A phenylalanine on one of the target's helices offers a broad, greasy surface beside a strand whose backbone edge is free to pair with another chain. The target is a DUF421 domain-containing protein from a Clostridiaceae bacterium, possibly just one domain of it, and the binder is a 91-residue minibinder. All structures and binding effects described here are computed estimates, and none has been tested by experiment.

Target sequence: MNLERDVDRWVLQELVTYYFGLGSENMEFNVSTDHCGNLTIHASGKIPFIDELPLDELRRSLNNGRAAEVELYYGQLAEVQQGEVNLQLLGDLIDWGKVTIANDVLYISVFRNNNL

Starting binder: DKDGKELNIKIKNSDVKALKKKLKENGVLELYLKAKEAEKEDEEEAEELSEILEEKLEKIQEDFKKKGISKEQFIVIAQVLLRFSPELLNQ

A model of the two together, with the target as the first chain:
Amino acid sequence: MNLERDVDRWVLQELVTYYFGLGSENMEFNVSTDHCGNLTIHASGKIPFIDELPLDELRRSLNNGRAAEVELYYGQLAEVQQGEVNLQLLGDLIDWGKVTIANDVLYISVFRNNNL
Amino acid sequence: DKDGKELNIKIKNSDVKALKKKLKENGVLELYLKAKEAEKEDEEEAEELSEILEEKLEKIQEDFKKKGISKEQFIVIAQVLLRFSPELLNQ
Repeated sequence: MNLERDVDRWVLQELVTYYFGLGSENMEFNVSTDHCGNLTIHASGKIPFIDELPLDELRRSLNNGRAAEVELYYGQLAEVQQGEVNLQLLGDLIDWGKVTIANDVLYISVFRNNNL
Repeated sequence: DKDGKELNIKIKNSDVKALKKKLKENGVLELYLKAKEAEKEDEEEAEELSEILEEKLEKIQEDFKKKGISKEQFIVIAQVLLRFSPELLNQ
């Protein structure tokens, strides 16, 4: 098991949920930690209707800042968002995210400092 | 840990479709929704349903292990599909 922290798995789960909710049928996640334990995830997946994706809102959601209380209540918060596509929960768990699009593939990279 | 670890998780259309099919065939999506409703008022029923759910998921996970799907990948895909149970049942 390479995901030692529950929060690292939660970040991955929210990313996968986002891609799945957008209708992606093939997605790839490279999950890495550095020598200090900081989390980086590079996600990619082909998205139907990618031209309708609100990129500015997506980037804003990923960069709206961590909410420390989310780690405490993650399970309850995740159930409230059942079946919905939004990045609020993911953005609350990470320090920043970057979004690029190429050839209908949505690339999202997220970073979390686990030493704060 | 401190060594700088990397884990690559590929979630393929075929794996998602196969797991979705298994979850539907075994009544797991319906069972999950029933367990969530029971959590509101009947914790004994919710616990019983959750135990049945875990048993079914373990059997399905063993099938996916034979296909080379790690436990971590299985857990992630399954949790995502379960969060979309209402939508998947209405397809």

That phenylalanine is the target's Phe20. At the outset, the binder's first strand pairs with the target's strand from Met27 to Thr33, while its fourth helix lies across the target's Val16, Thr17 and Phe20. Each step mutates the binder and is compared with the working design, the best one so far.

The first step puts glutamine in place of Lys5, asparagine in place of Val76 and tryptophan in place of Glu87, and predicted affinity decreases. Strand position 5 keeps its backbone hydrogen bond to the target's Thr33 but loses a salt bridge to Glu4. On the fourth helix, Asn76 gives up valine's hydrophobic contact with the target's Val16, and Trp87 merely inherits a contact with Gly83. Either loss could matter, and the starting design stays.

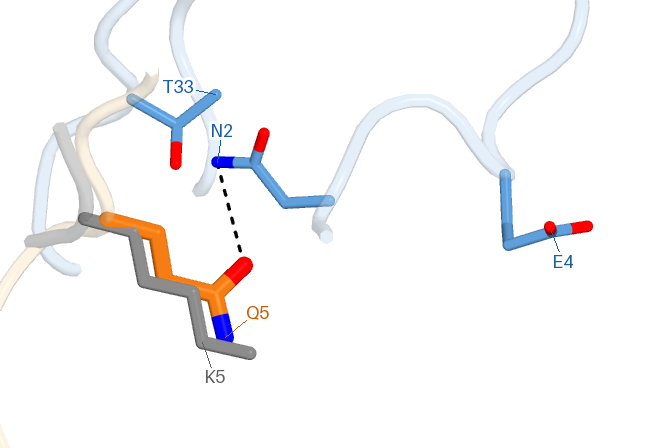
Glutamine in place of Lys5 near the target's Asn2, Glu4 and Thr33, with the old side chain gray, the new one orange and target residues blue. Each close-up shows one of several predicted models, with close polar atoms joined by dashes; the text counts only contacts that most of the models share.

With serine in place of Asp1, threonine in place of Val76 and tyrosine in place of Val80, predicted affinity increases. Ser1 only grazes the target, and Thr76 still meets the target's Val16. Tyr80 lies against Phe20, and a salt bridge forms between the binder's Glu72 and the target's Arg9. Pairing aromatic rings is a plausible benefit, though no mutation is isolated. All three enter the working design.

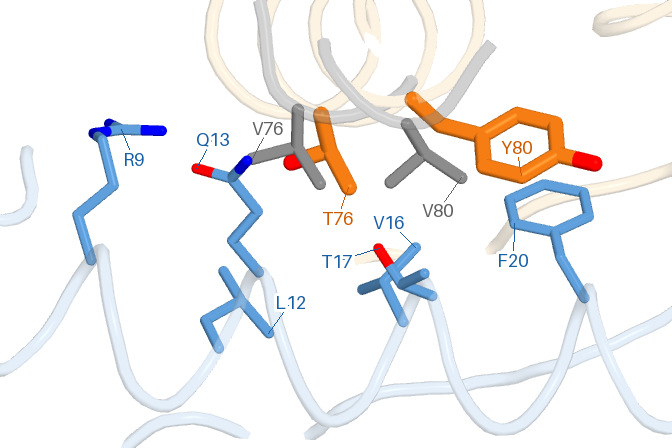
Tyrosine in place of Val80 and threonine in place of Val76, with the target's Val16, Phe20 and neighbors.

Next comes leucine in place of Asn13, at the start of the binder's first helix. Predicted affinity increases, and the mutation is kept. Both residues touch the target's Glu25 and share a backbone hydrogen bond with it, so the local contacts explain little. Leucine may better suit the hydrophobic surroundings near Phe20. Elsewhere, the binder's Ile11 regains contact with the target's Val16, and Thr76 picks up a backbone hydrogen bond with the target's Gln13.

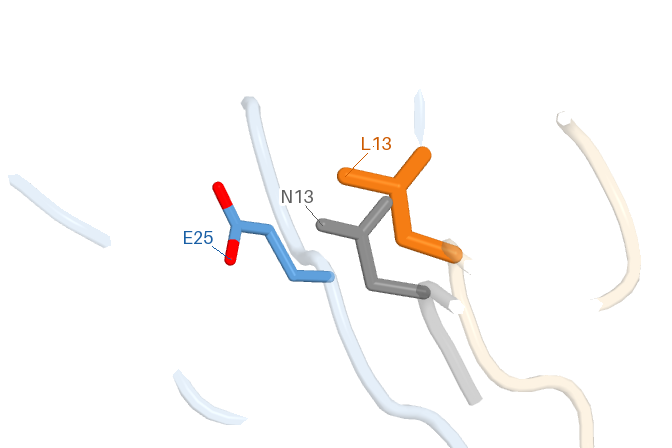
Leucine in place of Asn13, beside the target's Glu25.

Aspartate in place of Asn8 leaves predicted affinity about the same. This strand residue trades a hydrogen bond to the target's Glu28 for one to Asn30, and brings a negative charge close to Glu28. The new bond may offset the repulsion. Asn8 stays.

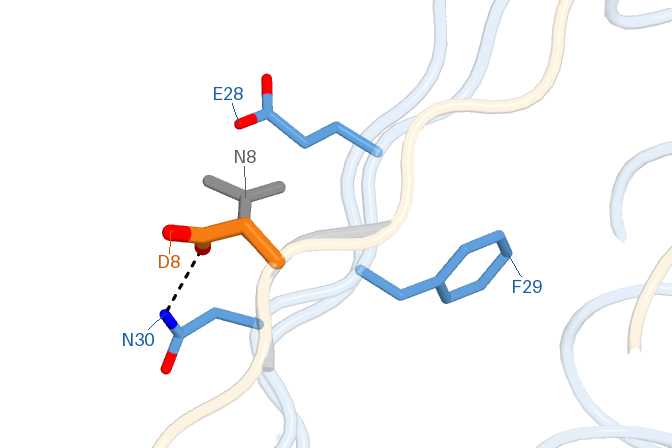
Aspartate in place of Asn8, with the target's Glu28, Phe29 and Asn30.

The next step combines valine in place of Ile11, lysine in place of Glu39 and asparagine in place of Leu81, and predicted affinity increases. Val11 preserves isoleucine's contacts with the target's Val16, Phe20, Met27 and Phe29, and the binder's Leu13 now reaches Phe20. Helix positions 39 and 81 have no lasting contact before or after. A smaller side chain may let the hydrophobic cluster settle, or Lys39 may suit this acidic target, but the credit cannot be divided. All three are carried forward.

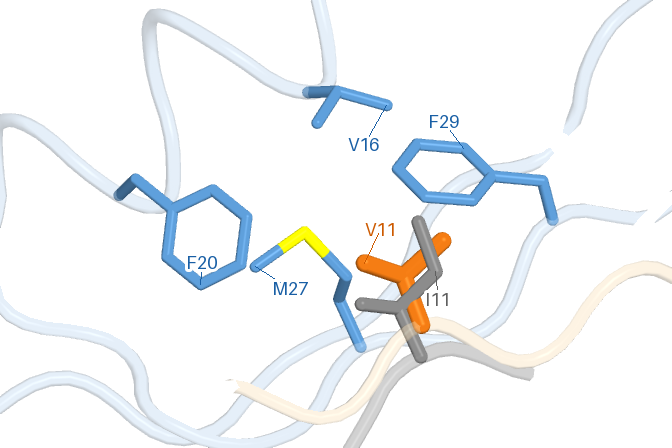
Valine in place of Ile11, among the target's Val16, Phe20, Met27 and Phe29.

Glutamate in place of Lys5, valine in place of Leu13 and valine in place of Thr76 together decrease predicted affinity, and are set aside. Positions 5 and 13 keep their contacts. Val76 touches the target's Val16 but gives up threonine's contact with Leu12 and hydrogen bond with Gln13, and the binder's Glu72 parts from the target's Arg9. The helix may sit less well, although an added acid near the target's Glu4 could also contribute.

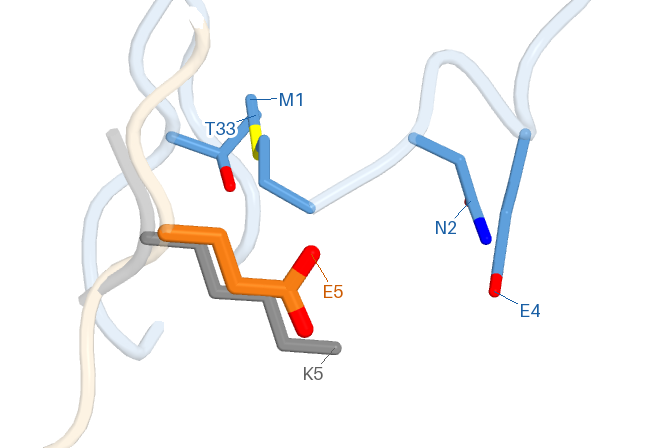
Glutamate in place of Lys5, with the target's Met1, Asn2, Glu4 and Thr33.

Glycine in place of Lys5 makes no appreciable difference to predicted affinity. The backbone still pairs with the target's Thr33, though a few peripheral contacts fade. The lysine side chain therefore appears dispensable, but the working design is unchanged.

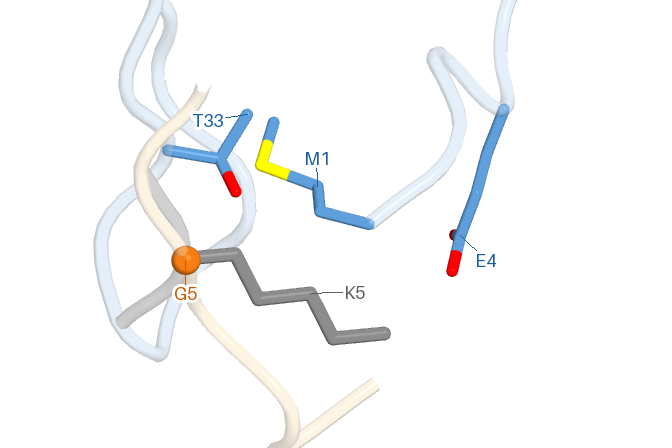
Glycine in place of Lys5, with the target's Met1, Glu4 and Thr33.

With asparagine in place of Leu13, valine in place of Thr76 and arginine in place of Tyr80, predicted affinity decreases sharply. Asn13 no longer reaches the target's Phe20. Arg80 does, but lacks tyrosine's contacts with the target's Val16 and Thr17, and positions 76 and 80 both lose their hydrogen bonds with Gln13. Thinner, more polar cover over the hydrophobic patch is a likely cause, and none of these is kept.

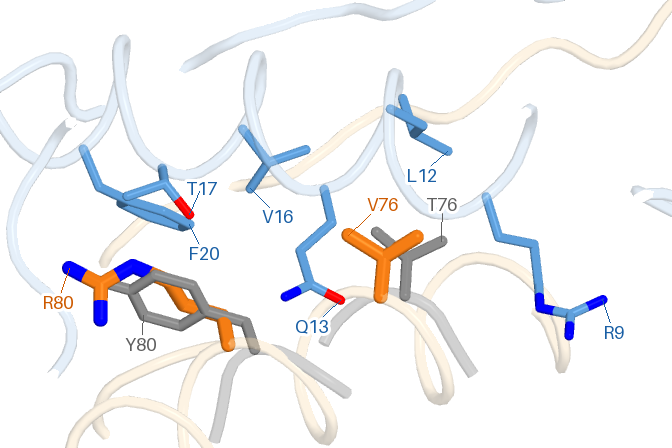
Arginine in place of Tyr80 and valine in place of Thr76, with the target's Gln13, Val16, Thr17, Phe20 and neighbors.

Predicted affinity holds steady with asparagine in place of Lys2. In this loop, lysine has no persistent partner and asparagine only brushes the target's His35, so little seems to be at stake. Lys2 remains.

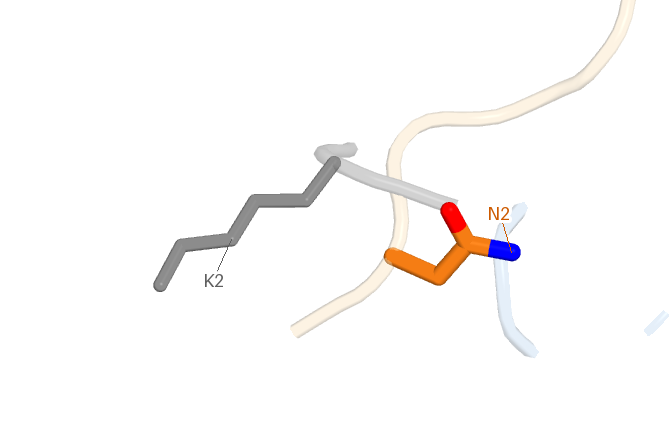
Asparagine in place of Lys2, with no target residue near enough to be drawn.

Aspartate in place of Leu7, aspartate in place of Lys12 and histidine in place of Thr76 bring a large decrease in predicted affinity. The variant has no reliable modeled placement, so only the old contacts can guide us. Leu7 lay against the target's Met1, Asn2 and Leu3, Thr76 sat against Leu12, and Lys12 was marginal. A charge at position 7 or crowding at 76 could be responsible. The working design stands.

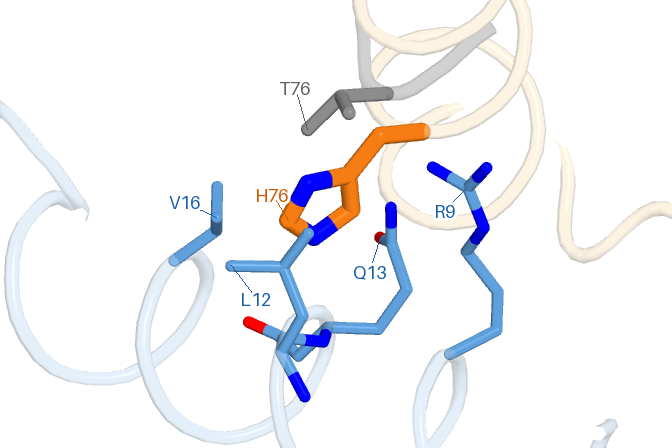
Histidine in place of Thr76, overlaid on the earlier pose with the target's Arg9, Leu12, Gln13 and Val16.

Tryptophan in place of Leu7 leaves predicted affinity essentially unchanged. It keeps leucine's contacts, lies against the target's Val31 and donates a hydrogen bond to the backbone of Met1. There seems to be room for a larger hydrophobic group here, but the extra contacts bring no clear gain, and leucine stays.

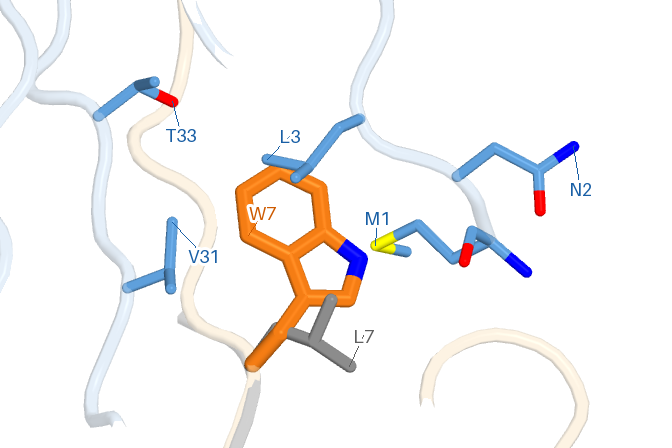
Tryptophan in place of Leu7, with the target's Met1, Asn2, Leu3, Val31 and Thr33.

With histidine in place of Phe84, predicted affinity is again about level. Phenylalanine rests against the target's Gln82, whereas histidine only skims Thr17 and Gly83. This end of the fourth helix appears to contribute little, and the mutation is not adopted.

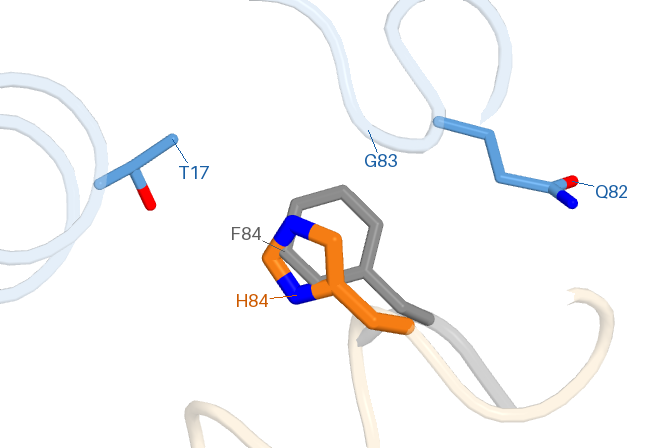
Histidine in place of Phe84, with the target's Thr17, Gln82 and Gly83.

Asparagine in place of Asp3, glutamate in place of Gln79 and methionine in place of Phe84 produce no clear change in predicted affinity. The binder's new Glu79 hydrogen bonds to the target's Gln13 and forms a salt bridge with Arg9, but Glu72 loses its own bridge to that arginine, so one acid may simply replace another. Asn3 lets go of the target's His35, and Met84 makes only glancing contact. Nothing is carried forward.

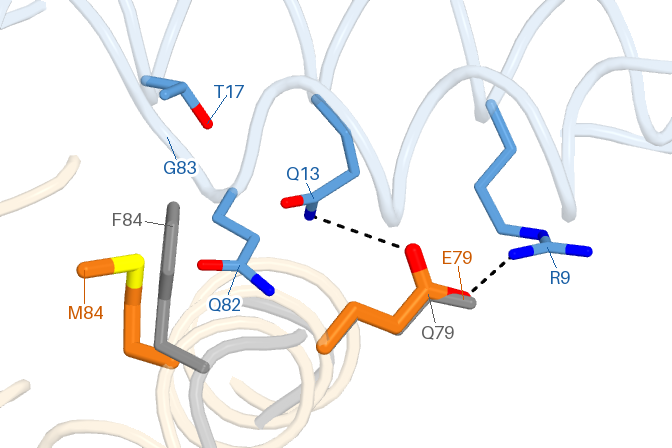
Glutamate in place of Gln79 and methionine in place of Phe84, with the target's Arg9, Gln13, Thr17, Gln82 and Gly83.

Lysine in place of Val11, methionine in place of Lys12 and phenylalanine in place of Leu13 decrease predicted affinity steeply, and are discarded. No trustworthy complex emerges. Val11 sat among the target's Val16, Phe20, Met27 and Phe29, where burying a charge should be costly. That is the likeliest explanation, though a bulky ring at position 13 could also disturb the fit.

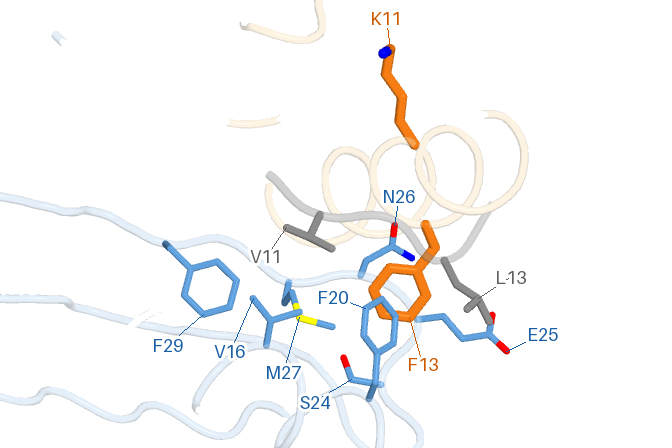
Lysine in place of Val11 and phenylalanine in place of Leu13, overlaid on the earlier pose with the target's Val16, Phe20, Met27, Phe29 and neighbors.

Predicted affinity scarcely moves with histidine in place of Lys5, serine in place of Glu6 and methionine in place of the binder's Val16. His5 adds a contact with the target's Met1, Ser6 loses glutamate's hydrogen bond to Asn30, and Met16, on the first helix, touches Phe20 as valine did. Small gains and losses may cancel, and the working design is retained.

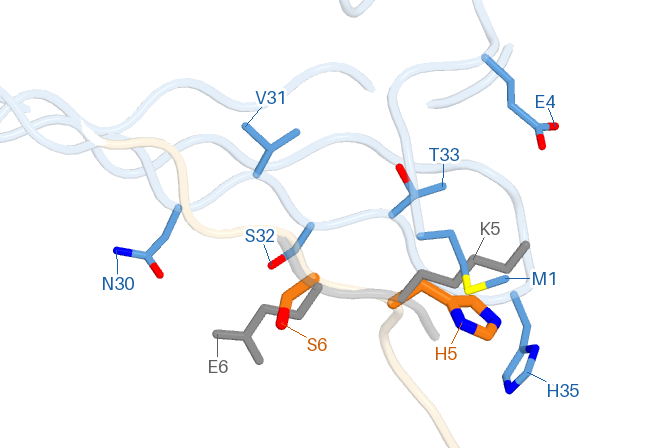
Histidine in place of Lys5 and serine in place of Glu6, with the target's Met1, Asn30, Ser32, Thr33 and neighbors.

With glutamine in place of Leu7, leucine in place of Asn8 and valine in place of Ile9, predicted affinity decreases greatly, and the binding arrangement becomes uncertain. These strand residues had paired with the target's Val31 and Phe29 and hydrogen bonded to Asn30. Since tryptophan is tolerated at position 7 while both variants with a polar residue there fare badly, lost hydrophobicity is a reasonable suspect, though it is never isolated. All three are dropped.

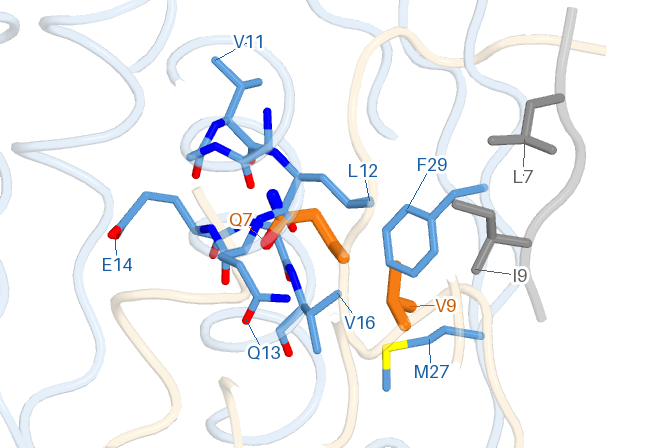
Glutamine in place of Leu7 and valine in place of Ile9, overlaid on the earlier pose with the target's Leu12, Val16, Met27, Phe29 and neighbors.

Proline in place of Glu72, tyrosine in place of Phe84 and arginine in place of Glu87 leave predicted affinity much as it was. Pro72 forfeits the salt bridge to the target's Arg9, while Tyr84 adds a contact with Thr17 and Arg87 meets Gln82. Either the bridge is worth little or the new contacts compensate. The working design does not change.

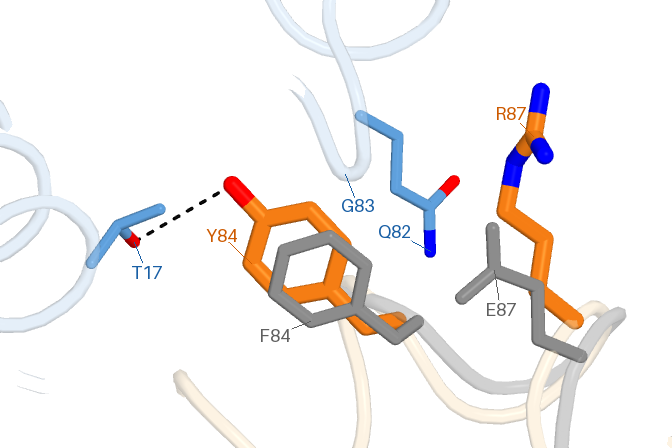
Tyrosine in place of Phe84 and arginine in place of Glu87, with the target's Thr17, Gln82 and Gly83.

Proline in place of Ile9, on its own, causes a large decrease in predicted affinity and leaves no dependable model of the complex. Ile9 pairs backbone to backbone with the target's Phe29. Proline has no amide hydrogen to donate and fits poorly within a strand, so it probably breaks the pairing. Isoleucine stays.

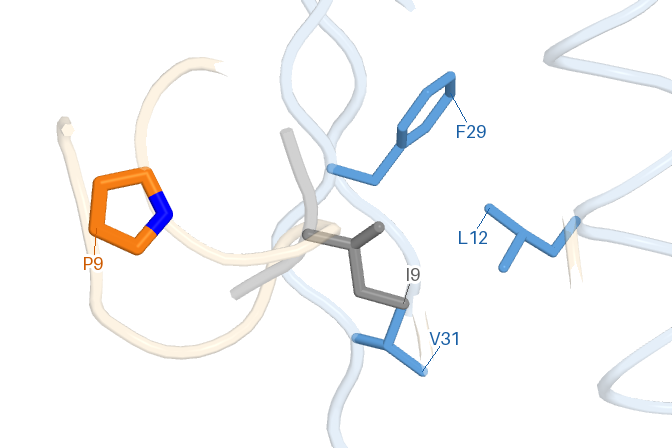
Proline in place of Ile9, overlaid on the earlier pose with the target's Leu12, Phe29 and Val31.

With asparagine in place of Leu13, asparagine in place of Lys36 and leucine in place of Arg83, predicted affinity decreases markedly. Asn13 again loses the target's Phe20. Asn36, on the second helix, gives up a salt bridge to the target's Glu79, and Leu83 sacrifices arginine's salt bridge to Glu14 and hydrogen bonds with Thr17 and Gln82. Hydrophobic cover and charge pairing go together here, so their costs cannot be separated. The variant is set aside.

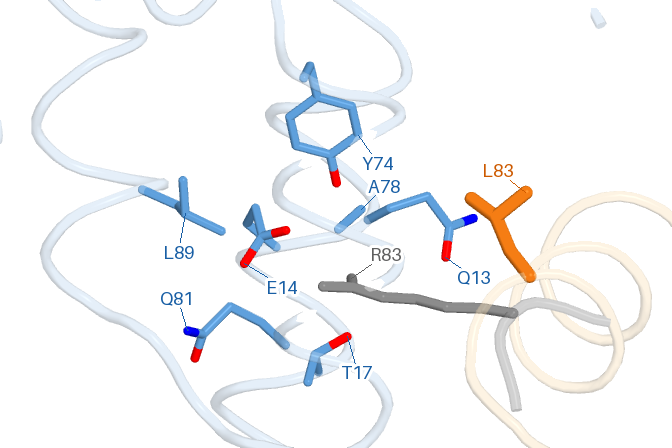
Leucine in place of Arg83, with the target's Gln13, Glu14, Thr17 and neighbors.

The best design overall is the one reached in the fifth step, carrying Ser1, Val11, Leu13, Lys39, Thr76, Tyr80 and Asn81. Its predicted affinity is far higher than that of the starting design, and its interface is modeled with confidence.

Final binder: SKDGKELNIKVKLSDVKALKKKLKENGVLELYLKAKEAKKEDEEEAEELSEILEEKLEKIQEDFKKKGISKEQFITIAQYNLRFSPELLNQ

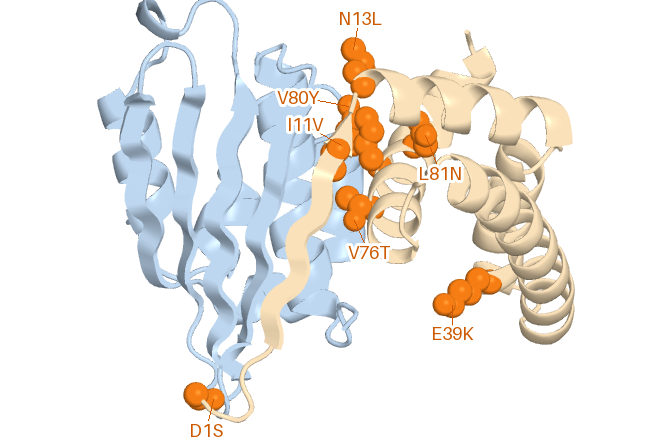
The whole final complex, with the target pale blue, the binder pale orange and side chains that differ from the start as orange spheres.

For this target, the predictions favor an unbroken binder strand whose positions 5, 7, 9 and 11 pair with the target's Thr33, Val31, Phe29 and Met27. Position 7 suits a sizable hydrophobic side chain and position 11 a compact one. Around the target's Phe20, they favor leucine at binder position 13 and tyrosine at 80, with threonine at 76 beside the target's Leu12 and Gln13. Positive side chains at binder positions 36 and 83 complement the target's Glu79 and Glu14, though their separate worth is unresolved. Binder positions 2, 5, 8 and 84 appear to have some freedom of side chain. The clearest thing to avoid is proline within the pairing strand, followed, on the evidence of combined mutations, by polar or charged residues at 7 and 11 and by anything that strips the hydrophobic cover from the target's Val16 and Phe20.